Designing a minibinder against methylmalonyl-CoA epimerase

The target is a bacterial methylmalonyl-CoA epimerase.

Target sequence: MIKKIEHIGIAVKSIDKSIPLFRDLLGIPLKNVFESDAIQTKIAFFPLGESTIELIEPMDPDSPAGKFIQKRGEGIHHICFAVENVEAALREFEAKGIELLNKTPKKTQDGRTIAFLNPKSTNGVLIELEEIHAG

Starting binder: QDLDEDEYEPLVMQLAYTYVRSLYALAMSQGLSNEEAQAEADRRVEKHGDKQARLRELRELAKGASKEERKEYYKQMYEIIEEMMDEDNQ

Predicted structure:
Amino acid sequence: MIKKIEHIGIAVKSIDKSIPLFRDLLGIPLKNVFESDAIQTKIAFFPLGESTIELIEPMDPDSPAGKFIQKRGEGIHHICFAVENVEAALREFEAKGIELLNKTPKKTQDGRTIAFLNPKSTNGVLIELEEIHAG
Amino acid sequence: QDLDEDEYEPLVMQLAYTYVRSLYALAMSQGLSNEEAQAEADRRVEKHGDKQARLRELRELAKGASKEERKEYYKQMYEIIEEMMDEDNQ
């Protein structure tokens, strides 16, 4: 049912300081950087094969993202798995005893269908599911 | 919902990030430059008016709150973002 890793979100203190590592040392081309004042967050996108590495920098150290880094340090924040059908995956996972954060998939404005599993059921790892078809 | 503050915190971050990222991606697909797409994504969030104002207020309240208070504020922020996403799809 899970087909691939769609992306991995990595919390970092500074995208500017992290870009040389990922782009120059590891050789993963930077696609673009997105900045949002509404959520006080910068995001850098590094496509790699069928997956993307996404660096996430809190612009406000007191935001939820900033607090995450203060408590846990830099590191993997979440994993997004691609599935063929999110609604079917949620039913199957729930029947197997995995707790869900949302029982109904959410649709984004760019046409993605997503859901989140409860990290209490997944060893503390925040798992996002995303449908692999662009509608 | 039995999430504690340490679990709600990354969840609110992820939902907010996913939401605004989708607005940015839509704007880019429509041909806007990176800077224009960033501004358009924030503008669409701000169009939610009272909900965005409340979200901003909750973010500020959380900064000075106890751990138990932050759990409740983060839960409310998550619910508001879900409502904003649902409204955009109607």

All structures and binding changes here are computed predictions, not measurements.

1. Does swapping D to E at binder position 2 gain or lose predicted affinity? Neither, so the starting design remains the running best. In its loop, D2 makes a backbone hydrogen bond to target K120, whereas E2 only grazes that residue. The bond appears to be dispensable.

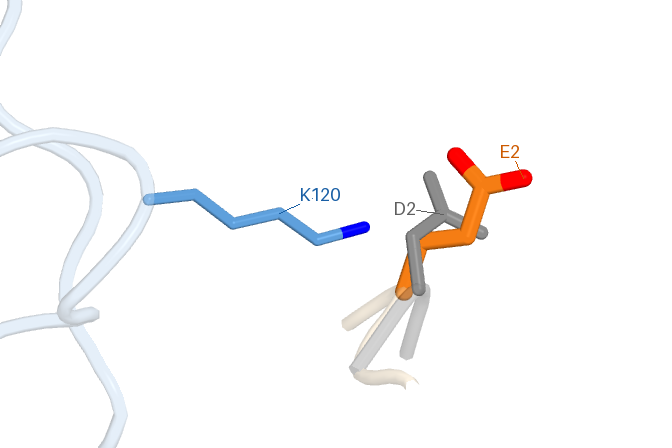
D to E at position 2 beside target K120, with the old side chain gray, the new one orange and the target blue. Throughout, dashed lines are the polar contacts of just the one model drawn; the discussion ignores those that don't recur across predictions.

2. What is the predicted effect on binding of D to G at position 88? Neutral, and the swap is dropped. In helix 4, glycine gives up the packing and backbone hydrogen bond with target Q109. Binder Y19 and S22 pick up contacts with Q109, which may compensate.

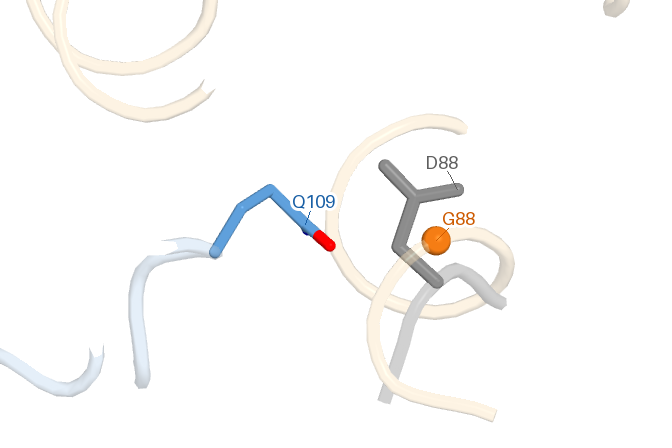
D to G at position 88, near target Q109.

3. With D to H at position 88, is the binder expected to hold on any differently? Not really, so D88 stays. Histidine still rests against target Q109 without the hydrogen bond, while binder S22 bonds to that residue's backbone. Position 88 seems tolerant of quite different side chains.

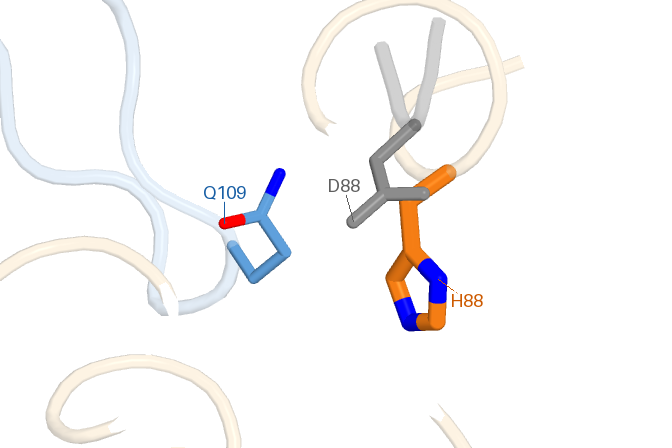
D to H at position 88, near target Q109.

4. Are A to T at position 16, N to L at position 34 and R to H at position 59 together likely to harm binding? No, they are predicted to help, and all three enter the running best. In helix 1, T16 meets target I39, which alanine scarcely reached. In helix 2, L34 trades a hydrogen bond to the backbone of target V33 for packing against N32. In helix 3, R59 only brushed target A38 and I39, whereas H59 hydrogen-bonds to D60 and touches S63. This step alone cannot apportion the credit.

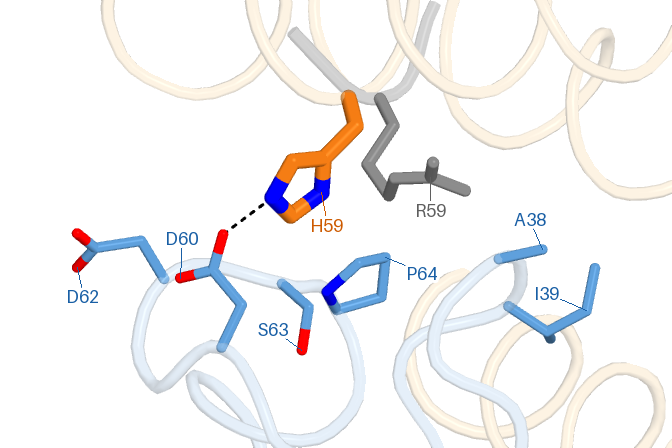
R to H at position 59, with target A38, I39, D60 and S63.

5. Do P to L at position 10, M to Y at position 13 and R to Y at position 21 raise or lower predicted affinity? Neither, and none is kept. The binder shifts its pose, and L10 leaves target F68 and H77 for P64, L101, P119 and L126. Binder Y13 lies against target S63 and P64, outside methionine's largely hydrophobic pocket. Binder Y21 loses the salt bridges to target E6 and E54 but touches F34 as well as F45. The new packing may offset the losses.

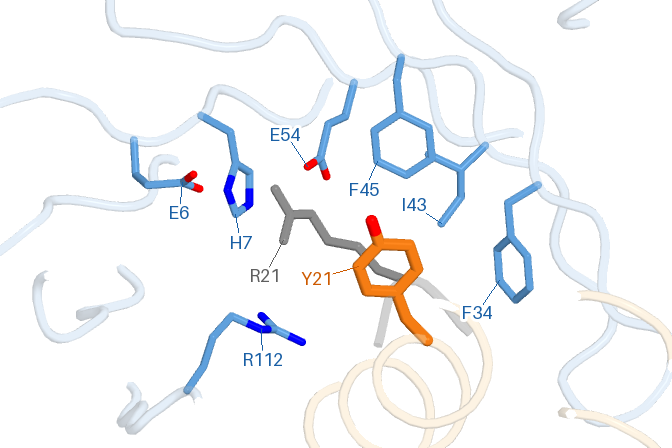
R to Y at position 21, with target E6, F34, F45, E54 and R112.

6. How does L to Y at position 26 affect modelled binding? It is essentially unaltered, so L26 stays. Leucine in helix 1 touches target D110, and the larger tyrosine reaches Q109 too. Meanwhile binder Y19 moves from target Q109 to I39, so contacts may simply be redistributed.

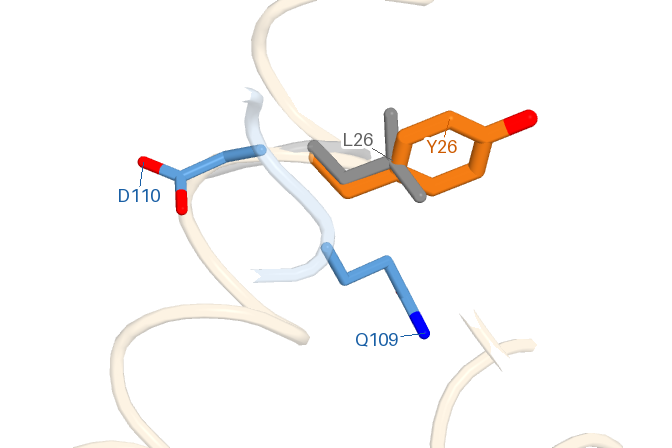
L to Y at position 26, beside target Q109 and D110.

7. If we swap Y to W at position 8, does the predicted hold change? Yes, it improves, and W8 joins the running best. Neither side chain has a lasting contact with the target from this spot in helix 1. Elsewhere, binder L11 gains target L126, and binder L34 moves from target N32 to F34. The effect may be indirect, but the contacts do not settle it.

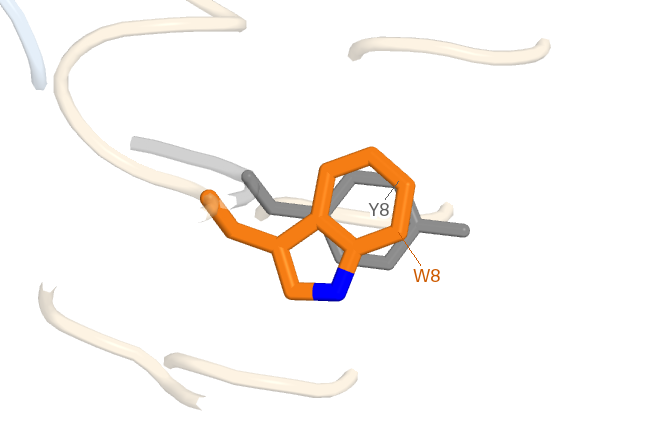
Y to W at position 8, with no target residue close enough to draw.

8. Is P to I at position 10 expected to harm binding? No, it looks neutral, and P10 stays. Proline lies against target F68 and makes a backbone hydrogen bond to H77, while isoleucine touches L126 instead. One hydrophobic contact may be standing in for another.

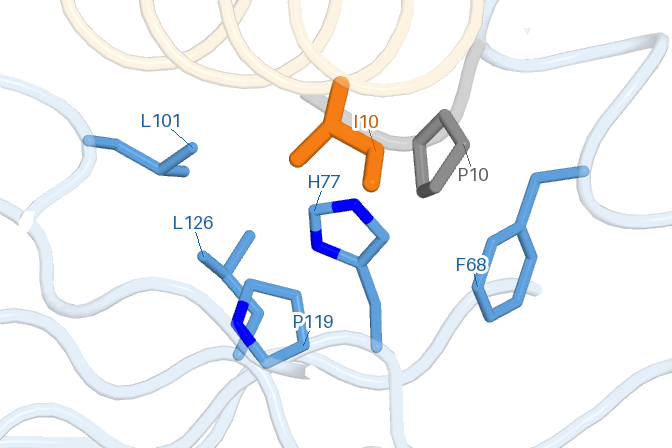
P to I at position 10, with target F68, H77 and L126.

9. Do Q to S at position 1, L to K at position 26 and D to E at position 42 gain or lose predicted affinity? They lose a great deal, and all are dropped. Binder S1 lets go of target L101. Binder K26 still touches target Q109 and D110, and E42 in helix 2 preserves the hydrogen bonds to target S36, D37 and A38. These modest changes explain little of the loss, and no single swap can be blamed.

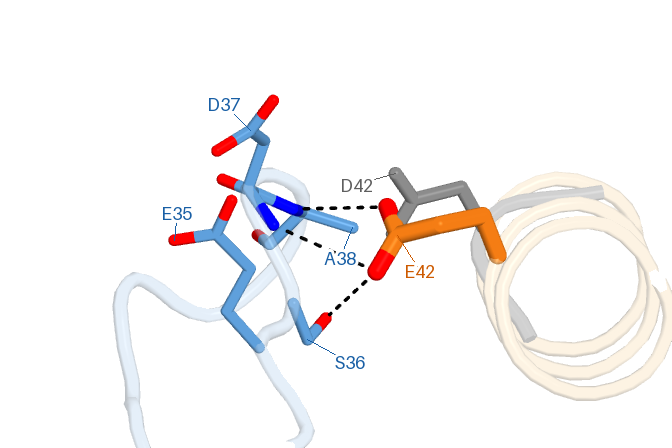
D to E at position 42, beside target E35, S36, D37 and A38.

10. What does S to W at position 22 do to predicted binding? Binding suffers, so S22 stays. Serine touches target Q109 and hydrogen-bonds to R112, while tryptophan covers T108 and Q109 without that bond. Binder L23 and A25 also lose their contacts with target Q109 and D110, suggesting that the bulky ring crowds this loop.

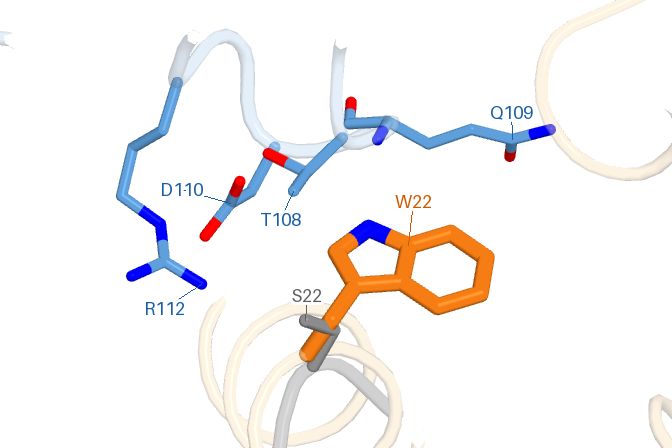
S to W at position 22, with target T108, Q109, D110 and R112.

11. With Y to L at position 17, does the modelled grip change? Yes, it weakens, and Y17 is retained. From helix 1, tyrosine hydrogen-bonds to target H7 and E54 and nestles against I43, I56 and H78. Leucine reaches only target T41. This partly polar pocket probably favors both the ring and its hydroxyl.

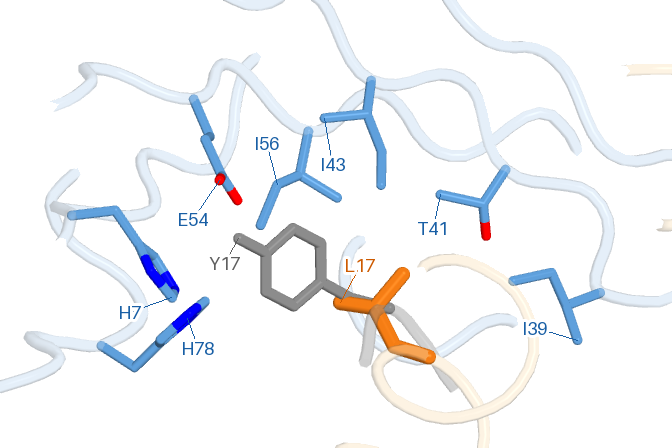
Y to L at position 17, with target H7, T41, I43, E54, I56 and H78.

12. Is M to R at position 28 likely to harm binding? Yes, the predicted loss is large, and M28 stays. Methionine in helix 1 only skims target N32, and arginine finds no stable partner, so direct contacts do not explain it. Binder M13 loses target A11 and binder Y17 loses its bond to target H7, hinting at a disturbance along the helix.

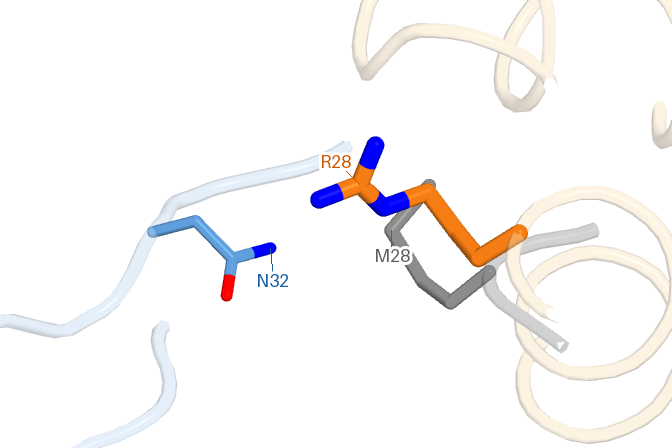
M to R at position 28, near target N32.

13. Does L to S at position 23 raise or lower computed affinity? Neither, so the running best stands. Serine replaces leucine's packing against target Q109 with a hydrogen bond, while binder D88 loses its own bond to that residue. The glutamine seems to accept either kind of neighbor.

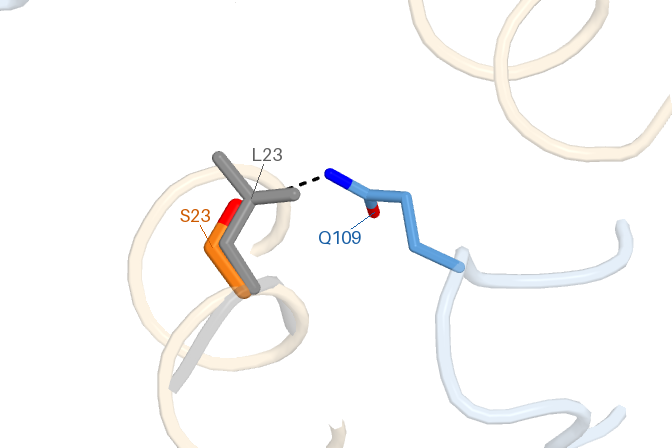
L to S at position 23, beside target Q109.

14. What is the predicted effect of K to R at position 63? Neutral, and K63 stays. From helix 3, arginine keeps lysine's contact with target D62 and adds salt bridges to D60 and D62. Surface salt bridges compete with water, which may be why these bring no clear benefit.

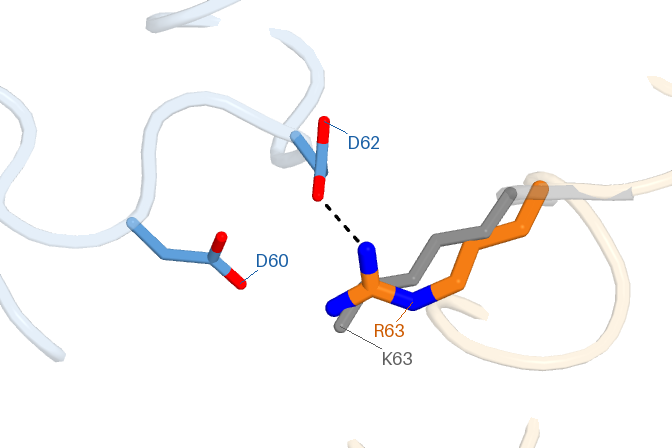
K to R at position 63, with target D60 and D62.

15. If we swap L to Y at position 26 with binder W8 now present, does the predicted hold change? Yes, it improves, and Y26 joins the running best. Both side chains touch target Q109 and D110, though the ring may cover them better. Binder T16 and Y19 gain target I39, and binder T18 gains target F116. The same swap is neutral in step 6, so its benefit appears to depend on W8.

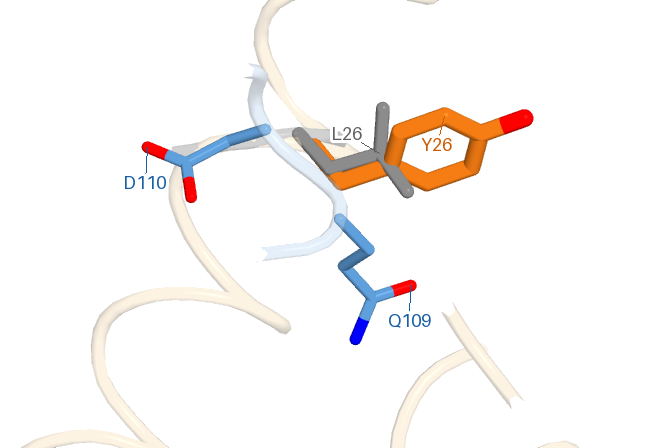
L to Y at position 26, with target Q109 and D110.

16. Is A to L at position 25 expected to harm binding? No, it looks neutral, and A25 stays. Leucine keeps the contact with target D110 and extends to R112. Binder T18, S22 and L34 lose packing elsewhere, perhaps cancelling the gain.

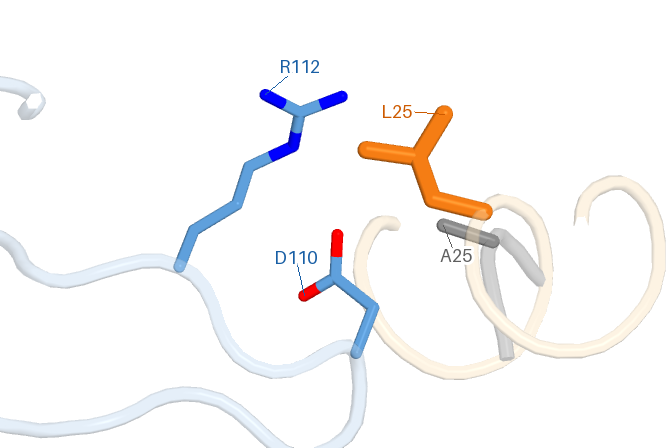
A to L at position 25, beside target D110 and R112.

17. Does L to N at position 34 gain or lose predicted affinity? It loses heavily, so L34 stays. Asparagine recovers its original hydrogen bond to the backbone of target V33 but gives up packing against target F34. This isolates one swap from step 4 and suggests that, in the present design, hydrophobic contact here is worth much more than that bond.

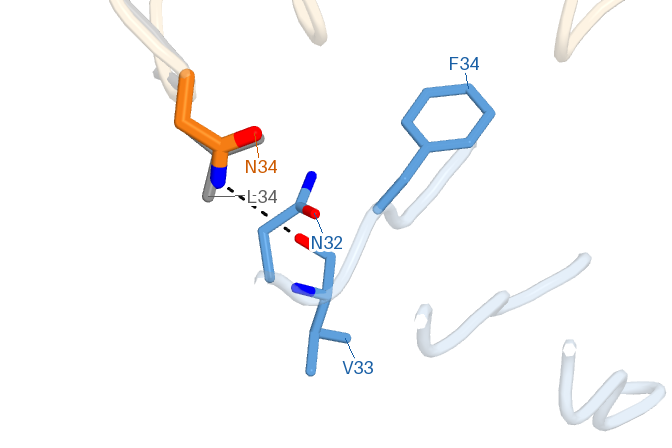
L to N at position 34, with target N32, V33 and F34.

The best design overall comes from step 15. It carries W8, T16, Y26, L34 and H59, and is predicted to bind far better than the start, with a confidently modelled interface.

Final binder: QDLDEDEWEPLVMQLTYTYVRSLYAYAMSQGLSLEEAQAEADRRVEKHGDKQARLRELHELAKGASKEERKEYYKQMYEIIEEMMDEDNQ

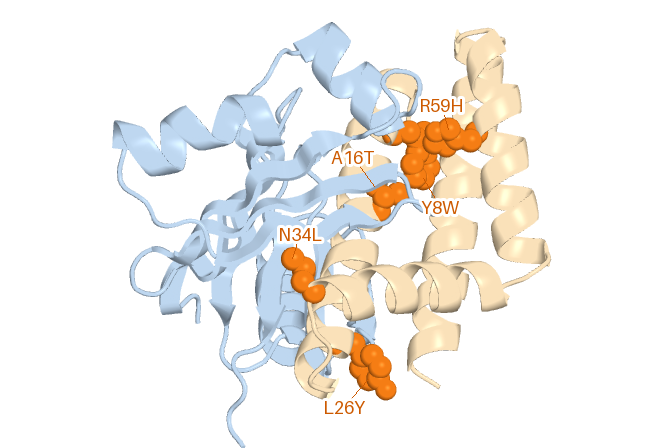
The final complex, with the target pale blue, the binder pale orange and side chains that differ from the start as orange spheres.

The predictions favor an interface carried by binder helix 1. Its M13 fills a largely hydrophobic pocket lined by target A11, I56, A65 and F68, while binder Y17 offers a ring for packing and a hydroxyl for target H7 and E54. Binder V20, Y24 and, from helix 2, a hydrophobic L34 gather around target F34. Binder R21 pairs with target E6 and E54, although it and M13 can be replaced in one combined change without clear cost.

Beside target Q109 and D110, the predictions favor a small serine at binder position 22, and tyrosine at 26 once tryptophan occupies 8. Binder T16 and H59 add contacts, but their separate worth is untested. The swaps to avoid are leucine at 17, tryptophan at 22, arginine at 28, asparagine at 34 and the combination in step 9. Extra salt bridges at 63 and a larger side chain at 25 bring no predicted gain.